User: The target is a DUF4279 domain-containing protein from Actinomycetes.

Target sequence: MAVCFELVVNFGDDAEAAQAAARIDPKPWVLRAGAHRVPLHRPLLAKVGSYIELSILPVAVSWHCGLDGSLPRFELTAADLTELGHQLYELLAQFHGYVAAKVGWDPESLLDPAELRCEWSDELNEGSIHGLVLSEKLHAELDLSADYEVFRPG

Starting minibinder: NEFNDEDNLMKAKLQMEKYDVTLEEYLEVLIKYLKEEIGEEKLKEFLEKTKNLSPEDRAKEIIKKKNSVQESGKRRRFIELIKEIKQ

Here is the predicted structure of the unmutated complex.
Amino acid sequence: MAVCFELVVNFGDDAEAAQAAARIDPKPWVLRAGAHRVPLHRPLLAKVGSYIELSILPVAVSWHCGLDGSLPRFELTAADLTELGHQLYELLAQFHGYVAAKVGWDPESLLDPAELRCEWSDELNEGSIHGLVLSEKLHAELDLSADYEVFRPG
Amino acid sequence: NEFNDEDNLMKAKLQMEKYDVTLEEYLEVLIKYLKEEIGEEKLKEFLEKTKNLSPEDRAKEIIKKKNSVQESGKRRRFIELIKEIKQ
Repeated sequence: MAVCFELVVNFGDDAEAAQAAARIDPKPWVLRAGAHRVPLHRPLLAKVGSYIELSILPVAVSWHCGLDGSLPRFELTAADLTELGHQLYELLAQFHGYVAAKVGWDPESLLDPAELRCEWSDELNEGSIHGLVLSEKLHAELDLSADYEVFRPG
Repeated sequence: NEFNDEDNLMKAKLQMEKYDVTLEEYLEVLIKYLKEEIGEEKLKEFLEKTKNLSPEDRAKEIIKKKNSVQESGKRRRFIELIKEIKQ
């Protein structure tokens, strides 16, 4: 059973913004995590039901992920993983036009606005969905009392 | 909307790995899900339209169809069906 560490980005209907983000060359993006140098897999871009989803996975960080093949996993401390996550958020800062994004373990289930309103509303209002980034529009629509990082288009 | 069929397939493979289901089980779930989303008549039309494809190509078309019709808020329903098939 796989558990994947990844940056996942919901681009809504904005195919142009999503394709621009997917064309970022991952070769120069070798991330640092403690003493490790962690490359990125090729971005995966697909329409997943009602929105366009971009997935970016560091190489050999996930558990039982088929993309990694037989590569041994990097041995990362919690601090190393946090450092890796920060660099993925730096990459996210280069993207535009997205609705929601998150770095973490299997984060894709937390990026559907309808499910955030219904299924995850308690967690959302408590601020317990750590690292969730919302567009200014979606943040306003959810009327949140908790602090979340907000992406402002522009 | 020319999303790469390879990326769609890879995302489906990752989902199969996350829930520990075989391709056969995943396709069974996809058919049940599509029946719920588009109805039996439209599902039969789709299956008839794809009947002459190789099993591999048909699987790709079924995955692509699910991604094209899945409505916002229905992601949970598909996951529930995956979990049921494993019981």

What is the site like?

Expert: It spans target strands around L44 to S55, with neighbouring loops and helices, mixing hydrophobic and charged side chains. All structures and binding changes here are computed, not measured.

User: Binder M10 packs on target L44 and L67, and binder Q70 on target G49. Does swapping M to I at position 10 and Q to M at 70 cost any binding?

Expert: No, it gains predicted binding and becomes the baseline. I10 touches only target L44, while M70 keeps the old contacts, so the gain is unexplained.

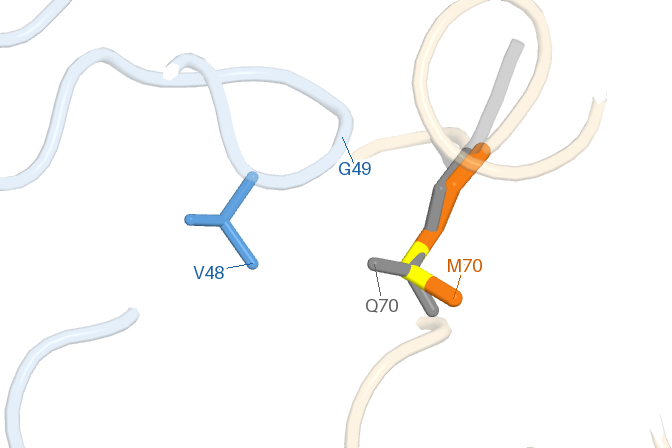
Q to M at 70 near target V48 and G49, with the old side chain gray, the new orange and target residues blue. Throughout, dashed lines are the polar contacts of just the one model drawn; the text follows the consensus of the predictions, so the two can differ.

User: Binder E17 hydrogen-bonds to the backbone of target A2 and G66. Does E to Q at position 17 weaken binding?

Expert: It is predicted to be equivalent, so the baseline stays. Both bonds persist, suggesting the charge is dispensable.

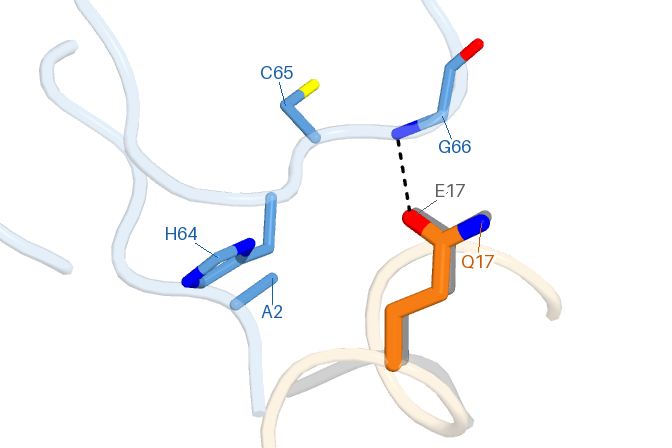
E to Q at 17 near target A2 and G66.

User: Binder M70 lies against target G49, and binder G73's backbone bonds to target D112. What happens with M to E at position 70 and G to K at 73?

Expert: Predicted binding decreases sharply. Neither new residue holds a steady contact, and binder S72 loses its bond to target D112. Either swap may unsettle this loop.

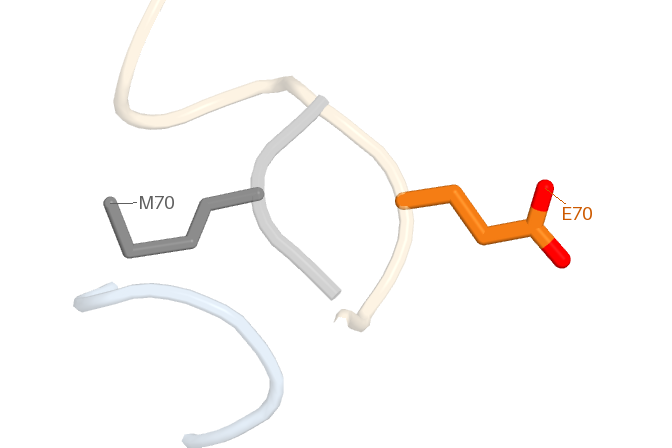
M to E at 70, with the old binder overlaid on the new pose and no target residue close enough to draw.

User: Binder L14 packs on target L67, and binder R76 salt-bridges target E119. Does binding survive L to F at position 14 and R to T at 76?

Expert: No, it weakens greatly in the prediction. F14 adds target L44 and S55, while T76 bonds to target E115 but loses the bridge. Crowding or lost charge could be responsible.

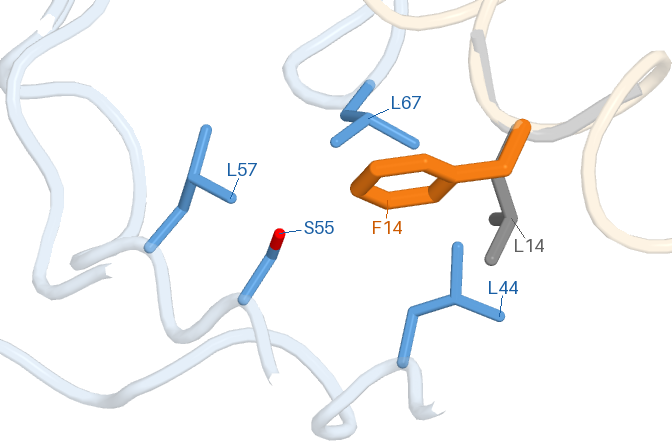
L to F at 14 near target L44, S55 and L67, with the old binder overlaid on the new pose.

User: Binder E17 bonds to target G66, K18 bridges target E6, D106 and E108, and E71 grazes target S50. Do E to K at position 17, K to R at 18 and E to R at 71 together outperform the baseline?

Expert: No, the mutant is predicted to underperform. R18 keeps the bridges but leaves target A2 and C4, K17 loses the bond to G66, and R71 stays peripheral. No single swap can be blamed.

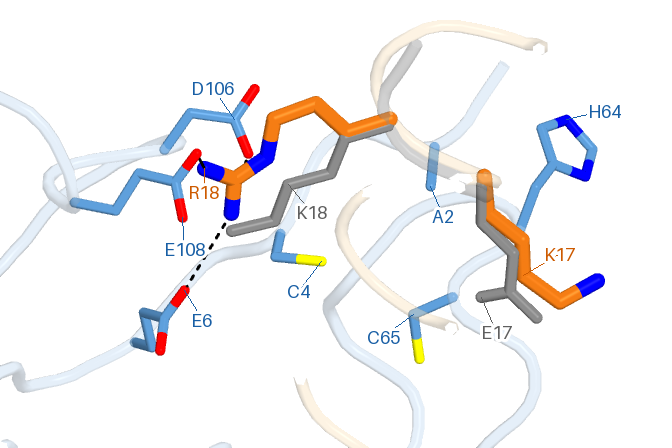
K to R at 18 and E to K at 17 near target A2, E6, D106 and E108.

User: Binder E6 bridges target R42, N67 brushes target K47 to G49, and M70 rests on G49. How is binding after E to N at position 6, N to Y at 67 and M to F at 70?

Expert: Probably weaker, by the prediction. The bridge disappears and both aromatic rings only skim the target, apparently offering nothing in return.

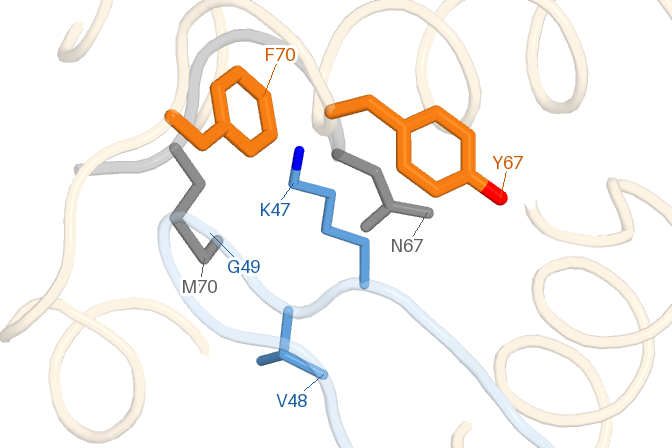
M to F at 70 and N to Y at 67 near target K47 to G49.

User: Binder N8 hardly reaches target A46 and K47. Does N to A at position 8 cost anything?

Expert: No, predicted binding improves, making this the baseline. A8 only grazes target A46, while binder R75 gains packing on target Y51. Alanine may favor the binder's helix, though the contacts leave the cause unclear.

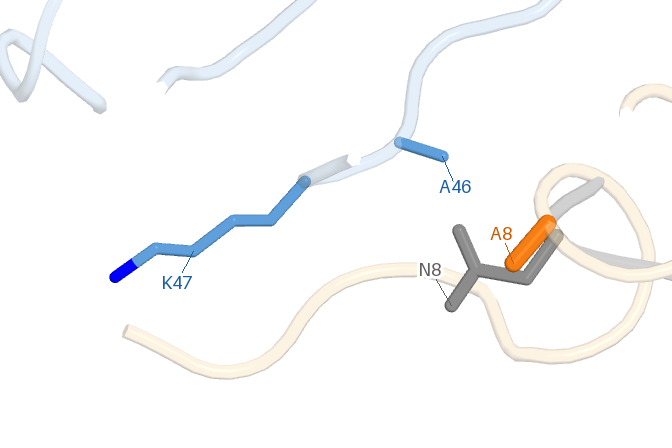
N to A at 8 near target A46 and K47.

User: Binder L14 rests on target L67. Is L to F at position 14, alone, a weaker binder?

Expert: Yes, far weaker in the prediction. The ring reaches target L44, L57, C65 and L67, so more contact need not help. It is probably too bulky here, and could account for the earlier paired mutant's drop.

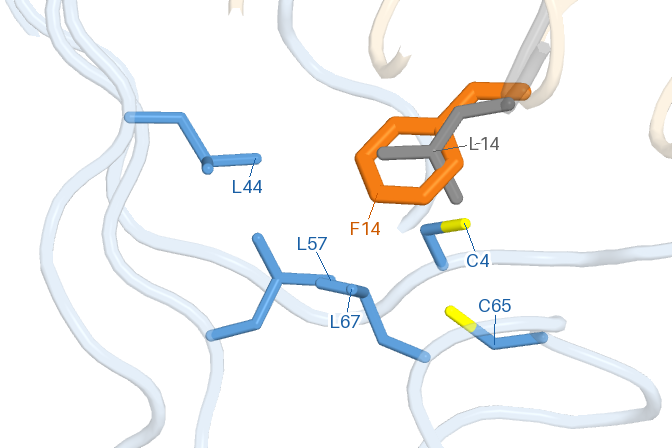
L to F at 14 among target L44, L57, C65 and L67.

User: Binder F3 packs on target A15, Q19, L45 and I52. What happens with F to I at position 3?

Expert: Predicted binding stays put, as does the baseline. I3 trades target Q19 for A46 and K47, suggesting this hydrophobic patch needs no ring.

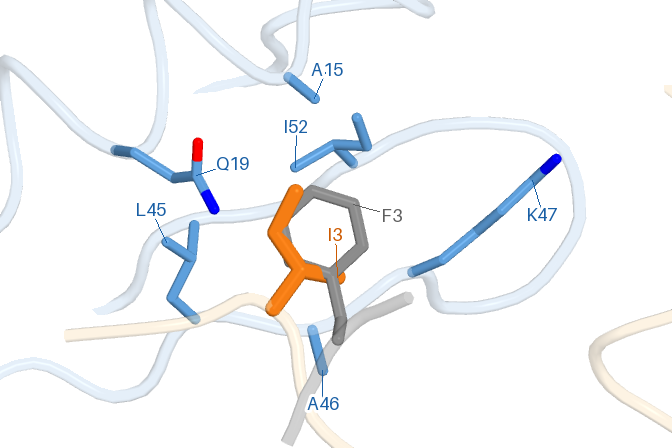
F to I at 3 near target A15, L45 and I52.

User: Binder N4 and A8 skim target L45 and A46 respectively, and I10 packs on target L44. Does binding survive N to S at position 4, A to L at 8 and I to L at 10?

Expert: Yes, and it is predicted to improve, giving a new baseline. S4 has no steady contact, L8 packs on target A46, L10 keeps L44, and binder R75 gains target V48. Fuller hydrophobic packing may help, but no swap is isolated.

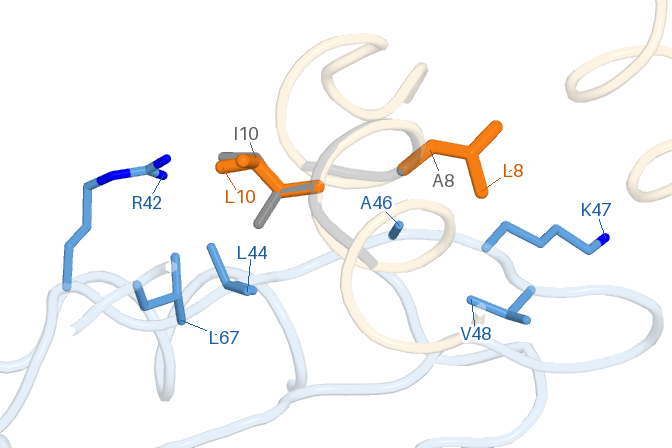
I to L at 10 and A to L at 8 near target L44 and A46.

User: Binder K11 packs on target L44, A46 and V48, bridges E53 and hydrogen-bonds to S55. Does K to V at position 11 outperform the baseline?

Expert: No, it underperforms badly in the prediction, with no reliable placement. Valine presumably lacks the reach and charge to serve target E53 and S55.

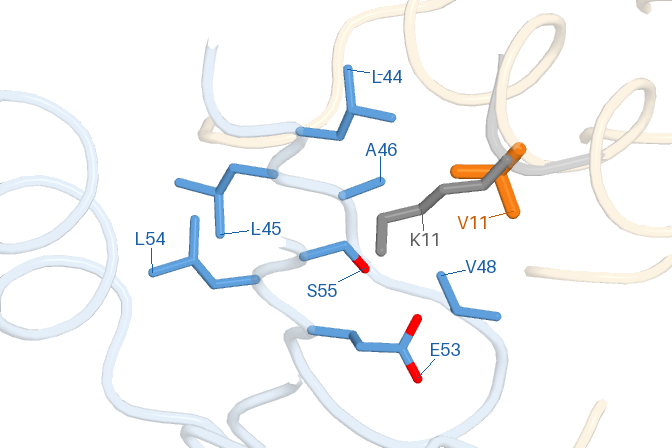
K to V at 11, overlaid on the earlier pose near target E53 and S55.

User: Binder I79 just brushes target S109. How is binding after I to E at position 79?

Expert: Predicted to be about the same, so the baseline stands. E79 is equally marginal, which probably explains the tolerance, though binder R75 loses target V48.

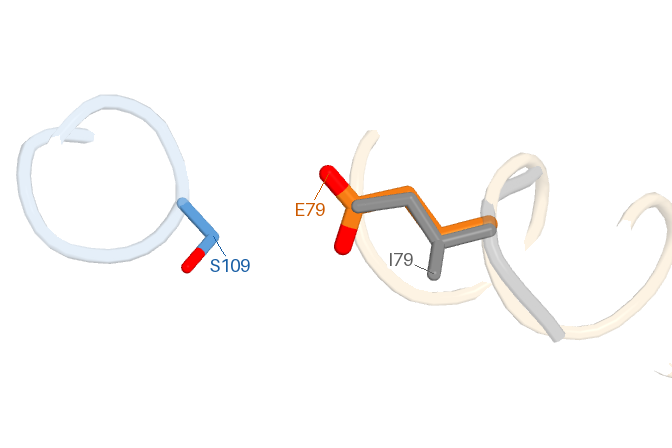
I to E at 79 near target S109.

User: Binder D7 bridges target R42, S72 bonds to target D112, and R75 engages target V48, Y51, E53 and E115. Do D to Y at position 7, S to P at 72 and R to K at 75 cost binding?

Expert: Yes, much predicted binding is lost, and the pose is uncertain. Each swap alters a polar contact, so any could matter.

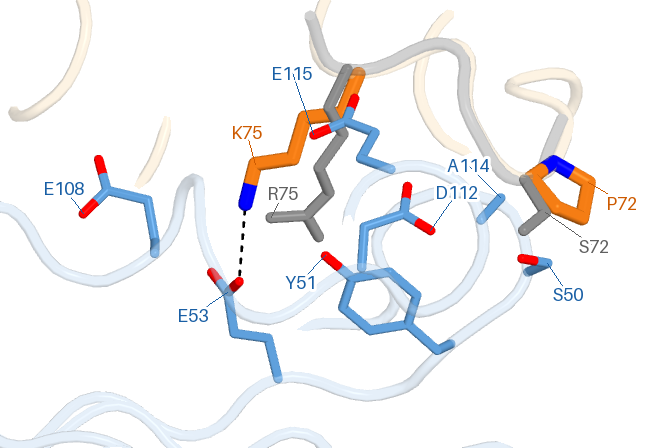
R to K at 75 and S to P at 72 near target Y51, E53 and D112.

User: Binder D7 also bonds to target L45's backbone, L8 rests on target A46, and I79 grazes target S109. Do D to L at position 7, L to K at 8 and I to F at 79 weaken binding?

Expert: Yes, greatly, with no dependable pose predicted. Leucine cannot make aspartate's polar bonds, a plausible but unisolated cause.

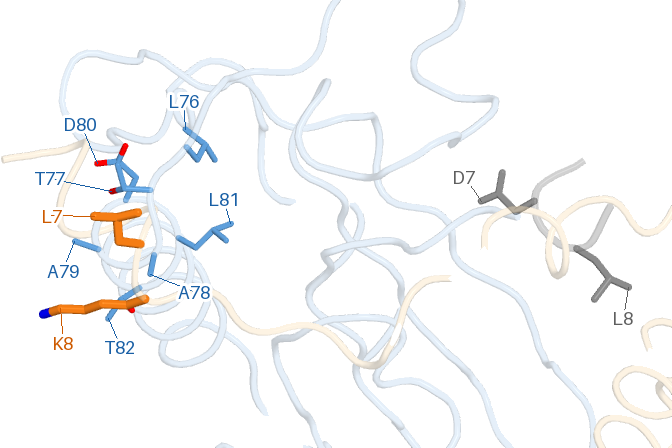
D to L at 7 and L to K at 8, overlaid on the earlier pose, with target L76 to T82 drawn.

User: What happens with just D to E at position 7, where binder D7 holds target R42, L44 and L45?

Expert: Predicted binding decreases steeply. E7 makes no stable contact, and binder E6 loses its bridge to target R42. The charge is unchanged, so aspartate's shorter length probably matters.

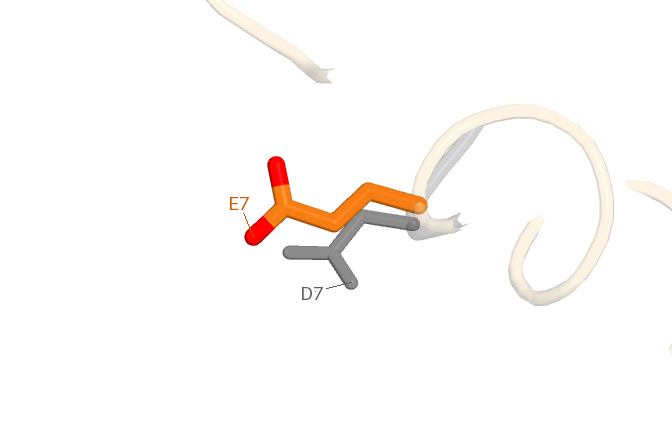
D to E at 7, with the old binder overlaid on the new pose and no target residue within drawing range.

User: Binder D7 bridges target R42, L10 packs on target L44, and R75 bridges target E53. Does binding survive D to S at position 7, L to I at 10 and R to D at 75?

Expert: No, the prediction weakens sharply. I10 keeps target L44 and S7 keeps the L45 bond, but both bridges vanish. D75 also sits near target E115, where like charges probably repel.

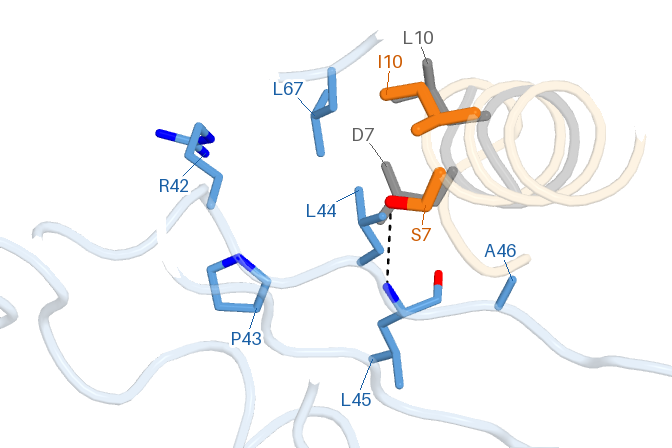
D to S at 7 and L to I at 10 near target R42, L44 and L45.

User: Binder K11 and R75 both bridge target E53. Do K to L at position 11 and R to K at 75 outperform the baseline?

Expert: No, predicted binding falls far below it. L11 merely brushes target A46, while K75 keeps the bridge but loses target Y51. Losing lysine at 11 could suffice, given the valine mutant.

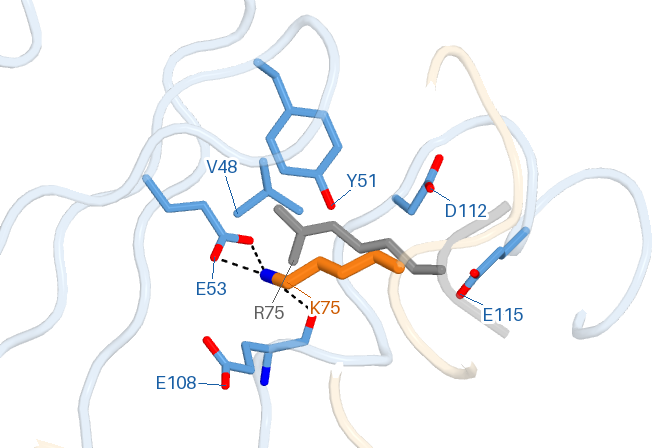
R to K at 75 near target Y51, E53 and E108.

User: Which design is best overall?

Expert: The last baseline, carrying S4, L8, L10 and M70. It has a confidently modelled interface and is predicted to bind far better than the start.

Final sequence: NEFSDEDLLLKAKLQMEKYDVTLEEYLEVLIKYLKEEIGEEKLKEFLEKTKNLSPEDRAKEIIKKKNSVMESGKRRRFIELIKEIKQ

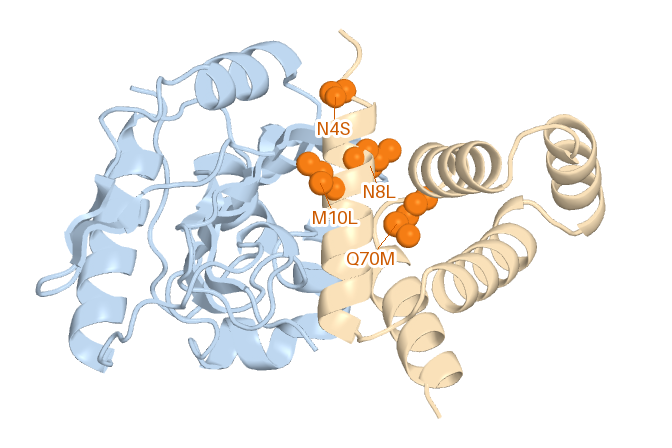
The final complex, with the target pale blue, the binder pale orange and changed side chains as orange spheres.

User: What does this target want from a binder?

Expert: The predictions favor binder D7 against target R42 and L45's backbone, and binder K11 reaching target E53 and S55. They also favor keeping binder K18, R75 and R76 against the target's acidic residues, and the binder's 70 to 73 loop along target G49 and D112, though that evidence comes from combined swaps.

Hydrophobic side chains suit binder positions 3, 8, 10 and 14, facing the target's L44 to A46 stretch and L67. Binder positions 17 and 79 tolerate glutamine and glutamate respectively. The predictions argue against a ring at binder position 14, lengthening D7, replacing K11 with a hydrophobic residue and, less certainly, an acid at 75.